Client: The target is the anti-sigma factor antagonist from Actinomycetes bacterium: MSCDAAAFDCHKTGRVPVSMTSLSLETREEEGTVRIAVSGELDLSSALTFDEELRRAERGKPGTLVLDLRRLRFMDSTGLRLIMSAQARARTRGQRLAIVQGGDAIRRIFRLAGVNRRLEIVDHPSAVLGKTA

The starting nanobody is: EVQLVESGGGVVQPGGSLRLSCAASGSSVSENLMAWYRQAPGKQRELVALIRRSGSTKSADSVKGRFTISRVNAKDTVYLQMNSLRPEDTALYYCYMSRTTIEAVNFYWGQGTLVTVSS

Structure prediction before any mutation:
């Protein structure tokens, strides 16, 4: 059976894609910040699902958009391109985009692509979720 | 410019079979992720089956064992073989391509081909 059993059920986490993808997205909004928690695999097969949720969050015009990658298990060049496109849109709109750093494999992808200096990368969502120092 | 043209839709009785075709131009089916989506009246568009560049496939649970996605690279064509059709499979079926280039990720859709399963 080749169906991806790890794919998400719409009834479990709110607005999620159909069950055949291994990507799960959980979006929360608090005080002008929208955080999208990204779990599973972000690749060509899940790209549309991610882009649709990303665009939906952007339409709400948050002051800060946070992509939380701590539970992301895999990302390829398609996923990276989508994130960089989101950064470009945020810059144009005067919005802040922040990335909560994923595990070692994901961090290596950003480093090898040379994009870590073009992104605001933090270790934990509390660094950007309205907490004061 | 990428174009996707679906064909093969029609009216069929429950338990019947249809084969949908999607002819691609402007980019190869072998170089991109290809998929079939469907949209029934009043429902959200849902992914039915996909085929990756590697040739590996996945299908939605609702069609597993009944629908098979395939491709013939020499014809730049993707197929959806639909067997054991049920009334709930009635929908507009769309061919889809997801293409990543150095410059962008682009999503392409066909116009759709209608499948009606009725007794």
């Amino acid at each position: 059976m080749s169906c991806d059993a790890a794919a998400f059920d719409c009834h479990k986490t709110g607005r999620v894609p159909v069950s055949m993808t291994s990507l799960s997205l959980e979006t929360r909004e608090e005080e002008g910040t929208v955080r999208i928690a990204v779990s599973g695999e972000l690749d060509l097969s899940s790209a549309l699902t991610f882009d649709e949720e990303l665009r939906r969050a952007e339409r709400g015009k948050p002051g800060t958009l946070v992509l939380d990658l701590r539970r992301l298990r895999f990302m390829d060049s398609t996923g990276l391109r989508l994130i960089m496109s989101a950064q470009a849109r945020a810059r144009t709109r005067g919005q802040r985009l922040a990335i909560v750093q994923g595990g070692d494999a994901i961090r290596r992808i950003f480093r090898l692509a040379g994009v870590n200096r073009r992104l605001e990368i933090v270790d934990h969502p509390s660094a950007v979720l309205g907490k004061t120092a | 410019e990428v174009q996707l043209v679906e064909s093969g839709g029609g009216v069929v009785q429950p338990g019947g079979s249809l084969r949908l075709s999607c002819a691609a131009s402007g980019s190869s089916v072998s170089e991109n992720l290809m998929a079939w989506y469907r949209q029934a009246p009043g429902k959200q568009r849902e992914l039915v089956a996909l085929i990756r560049r590697s040739g590996s496939t996945k299908s939605a649970d609702s069609v597993k064992g009944r629908f098979t996605i395939s491709r013939v690279n020499a014809k730049d064509t993707v197929y959806l073989q639909m067997n054991s059709l049920r009334p709930e499979d009635t929908a507009l079926y769309y061919c889809y391509m997801s293409r990543t280039t150095i410059e962008a990720v682009n999503f392409y859709w066909g116009q759709g081909t209608l499948v009606t399963v009725s007794s």

Consultant: All structures and binding outcomes here are computed predictions, not measurements.

Client: Numbering sequentially along each chain, what does S98->L in the binder's CDR3 do?

Consultant: It is predicted to weaken binding. A small polar side chain becomes bulky and hydrophobic, but neither version docks reliably, so contacts cannot explain the loss. The starting design remains our template.

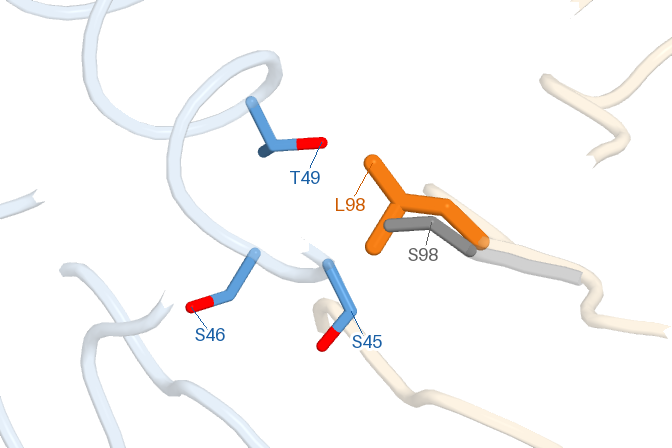
S98->L near target S45, S46 and T49, with the old binder overlaid on the new pose, the old side chain gray, the new orange and target residues blue. Dashes in these pictures mark polar contacts in a single prediction; the discussion ignores those that don't recur across predictions.

Client: What about L33->K in CDR1?

Consultant: That gives a poorer predicted binder. It trades a hydrophobic side chain for a positive charge, with no dependable pose to interpret.

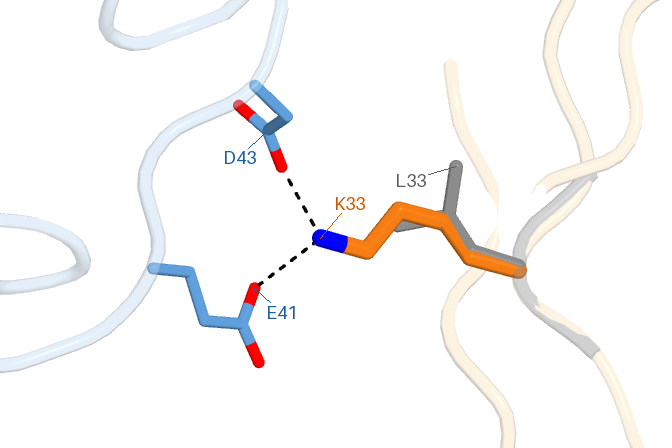
L33->K, overlaid near target E41 and D43.

Client: And K58->W in CDR2 with Y96->T in CDR3?

Consultant: This variant is predicted to bind more weakly. One position gains an aromatic side chain and the other loses one, but the docking stays uncertain and neither mutation can be singled out.

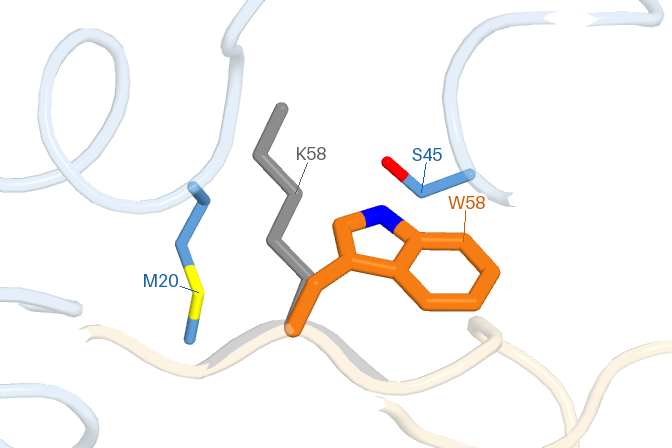
K58->W, overlaid near target M20 and S45.

Client: How does L33->I fare with F107->L in CDR3?

Consultant: The pair is predicted to weaken binding. Both positions stay hydrophobic while changing shape, and there is still no trustworthy interface to explain why that hurts.

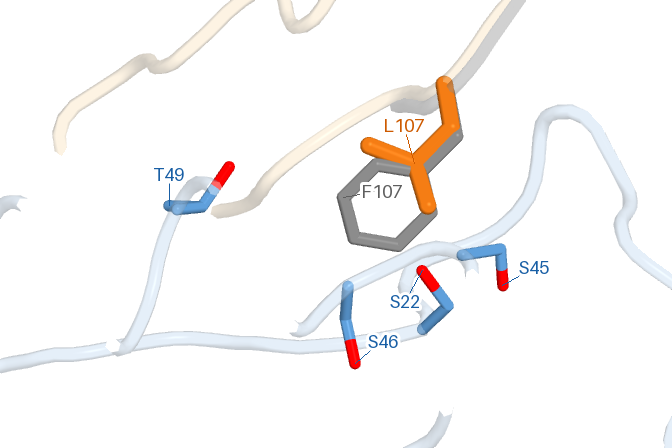
F107->L, overlaid near target S22, S45, S46 and T49.

Client: What happens with R52->K in CDR2?

Consultant: It is predicted to strengthen binding, and this becomes the template. The nanobody now settles into a definite pose. Lysine keeps the positive charge but makes no lasting contact with the target, so the benefit may be indirect.

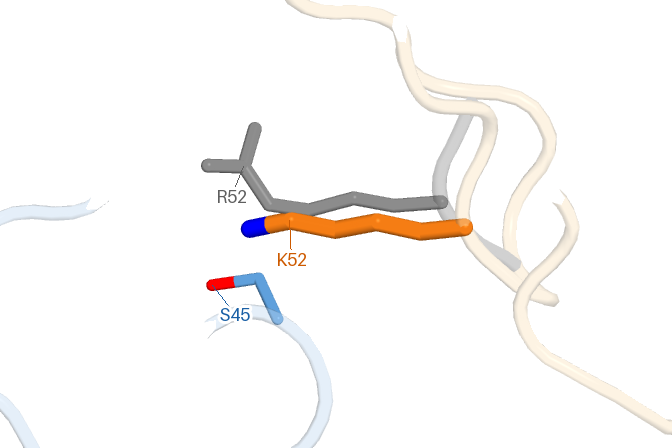
R52->K beside target S45.

Client: On that template, what does V105->T in CDR3 do?

Consultant: It is predicted to weaken binding sharply. Valine rests against target T78, R81 and L82, whereas with threonine the pose becomes uncertain. The two are similar in size, so replacing a methyl with a hydroxyl probably spoils a nonpolar contact.

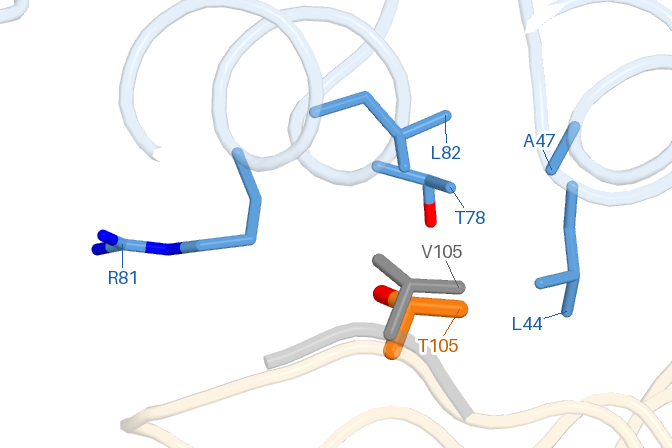
V105->T, overlaid near target T78, R81 and L82.

Client: And its neighbor, A104->E?

Consultant: The result is a poorer predicted binder. Alanine only grazes target R81. Glutamate could in principle pair with that arginine, but the variant has no reliable pose to support a salt bridge.

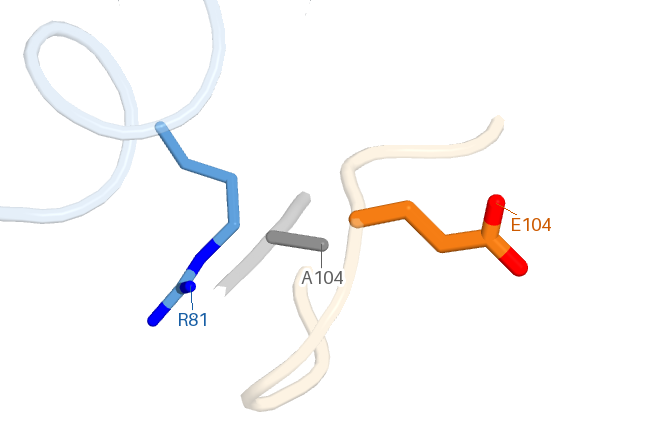
A104->E beside target R81.

Client: What about A104->Y together with R53->W in CDR2?

Consultant: That design is predicted to bind far more weakly. In the template, binder R53 has no persistent contact and A104 just brushes target R81. With the large aromatics, docking becomes unclear. Either might crowd the interface or disturb its own loop.

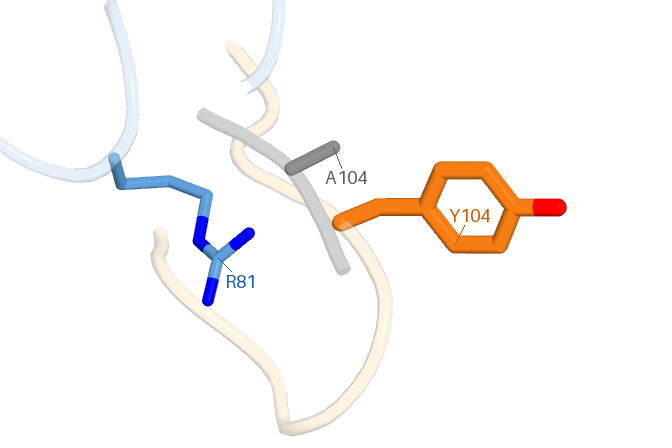
A104->Y, overlaid near target R81.

Client: How does the round with L33->Q go?

Consultant: It yields a much poorer predicted binder. Leucine lies against L44 and S45 on a target helix, and glutamine leaves the binder without a settled placement. A polar amide is probably a poor partner for target L44.

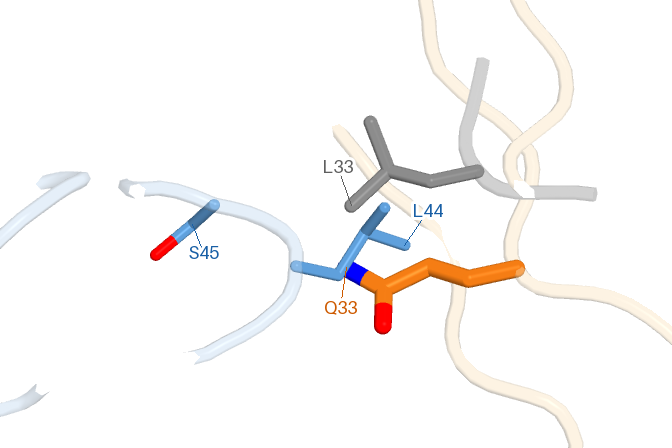
L33->Q beside target L44 and S45.

Client: And Y96->W with T101->I, both in CDR3?

Consultant: Together they are predicted to weaken binding greatly. Binder Y96 leans on target L48 and T101 skims target R81, but the variant has no dependable pose. Tryptophan may be too large, or isoleucine may alter the loop. This round cannot separate them.

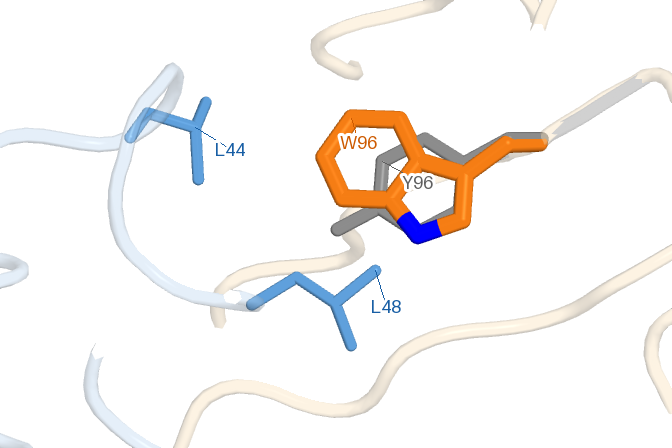
Y96->W, overlaid near target L44 and L48.

Client: What does L50->G in CDR2 do?

Consultant: The variant is predicted to bind more weakly. Leucine sits against target M20 and S45. Glycine removes that side chain and frees the backbone, either of which could explain why the docking turns uncertain.

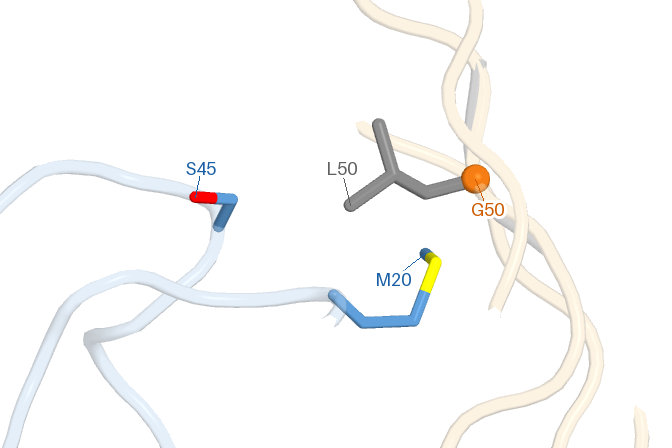
L50->G, overlaid near target M20 and S45.

Client: What about T100->S with I102->P in CDR3?

Consultant: This design is predicted to bind far more tightly, and both mutations join the template. Binder T100 hydrogen-bonds to target T78. Serine keeps that bond, nestles against T78 and also hydrogen-bonds to target R81. The backbone bond from binder I102 to R81 disappears, leaving proline in only light contact, but the backbone of binder T101 now bonds to that arginine.

Proline may stiffen the loop in a suitable shape while the smaller serine fits closer, though the credit belongs to the pair.

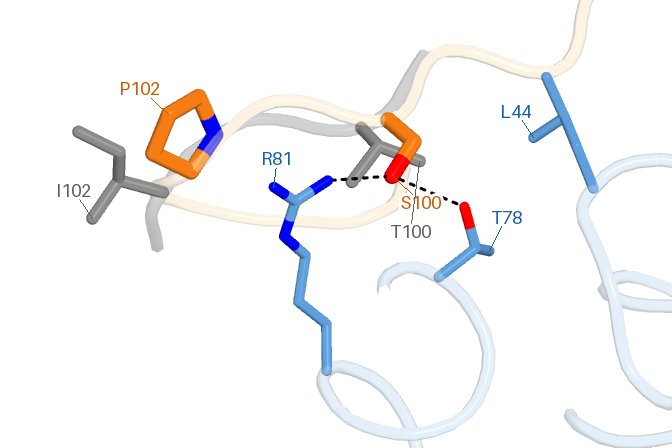
T100->S and I102->P beside target L44, T78 and R81.

Client: And K58->M combined with the reversal S100->T?

Consultant: That makes a far poorer predicted binder. Binder K58 lies against target M20, and S100 bonds to target T78 and R81. After the mutations, no clear pose remains. Threonine's extra methyl may not fit the proline-containing loop, but losing the lysine could also be responsible.

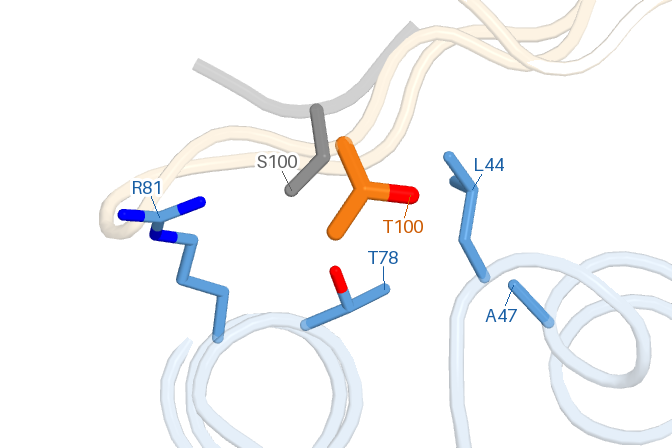
S100->T, overlaid near target L44, A47, T78 and R81.

Client: How does L33->F compare?

Consultant: Predicted binding is essentially unchanged, so the template keeps leucine. Phenylalanine covers the same target residues, L44 and S45. Given the glutamine result, this position seems to favor hydrophobic contact without rewarding extra size.

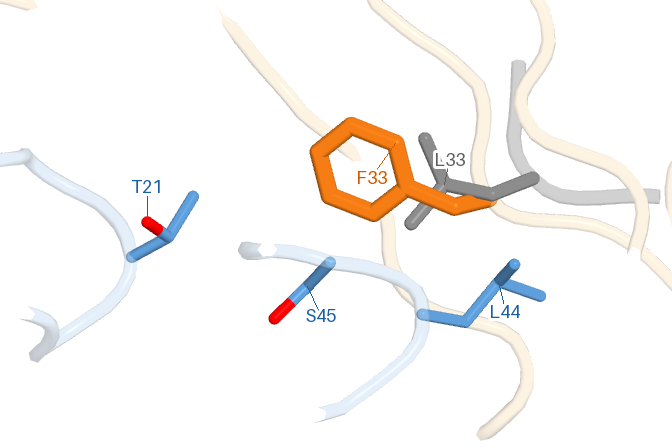
L33->F beside target T21, L44 and S45.

Client: What does S98->A do?

Consultant: It gives a better predicted binder and enters the template. Both side chains touch target L44, so dropping the hydroxyl probably makes a better match for that hydrophobic neighbor. The earlier loss with leucine suggests that smallness matters too, although that comparison involves a template with no settled pose.

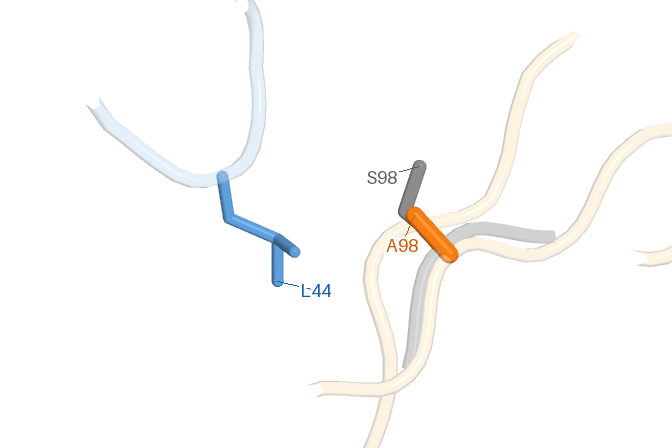
S98->A beside target L44.

Client: What about T101->E with F107->R?

Consultant: They are predicted to weaken binding severely. Binder T101 bonds to target R81 through its backbone, and F107 lies across target A47, L48 and D51. The charged pair docks unreliably, despite opposite charges nearby. Losing the aromatic packing is a plausible cause, but glutamate may contribute.

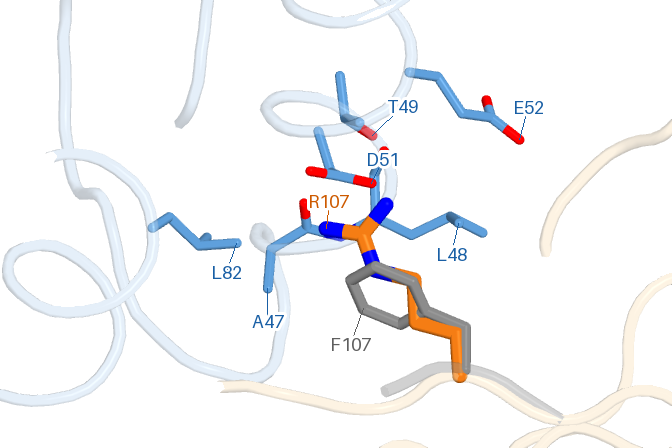
F107->R, overlaid near target A47, L48, D51 and E52.

Client: And V105->A with F107->H?

Consultant: This variant is predicted to bind much more weakly. Valine meets target T78, R81 and L82, while phenylalanine meets target A47, L48 and D51. Alanine is smaller and histidine more polar, so reduced hydrophobic packing at either site may explain why the pose is no longer well defined.

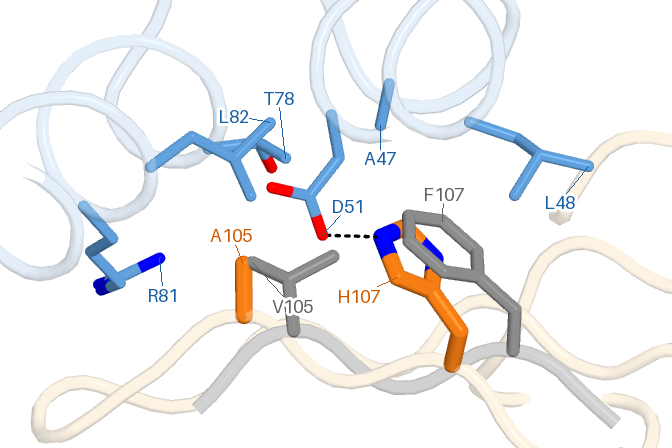
V105->A and F107->H beside target A47, L48, D51, T78, R81 and L82.

Client: Which design comes out best overall?

Consultant: The template carrying R52->K, S98->A, T100->S and I102->P. It has a well-defined modelled interface and is predicted to bind far more tightly than the start: EVQLVESGGGVVQPGGSLRLSCAASGSSVSENLMAWYRQAPGKQRELVALIKRSGSTKSADSVKGRFTISRVNAKDTVYLQMNSLRPEDTALYYCYMARSTPEAVNFYWGQGTLVTVSS

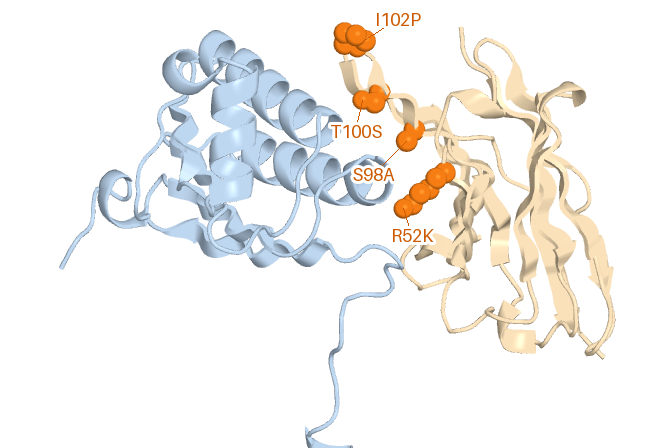
The final complex, with the target pale blue, the binder pale orange and side chains that differ from the start as orange spheres.

Client: What does this target want from a binder?

Consultant: The predictions favor hydrophobic cover for the helix bearing target L44 and L48. Against L44, they favor leucine or phenylalanine at binder position 33 and a small alanine at 98. Around L48 sit the binder's aromatics Y37, Y96, F107 and W109. Binder L47, L50, K58 and A60 surround target M20, and binder R45 forms a salt bridge with target E52, though no round tests the framework contacts.

At target T78, R81 and L82, they favor a nonpolar valine at binder position 105 and the pairing of S100 with P102, in which the serine and the T101 backbone supply hydrogen bonds. Lysine is preferred to arginine at binder position 52, for reasons the contacts leave open.

They disfavor polar replacements at binder positions 33 and 105, glycine at 50 and glutamate at 104. Replacing binder Y96 or F107 also looks risky, though that evidence comes only from paired mutations. A nearby opposite charge on the target is not enough reason to add a charged side chain.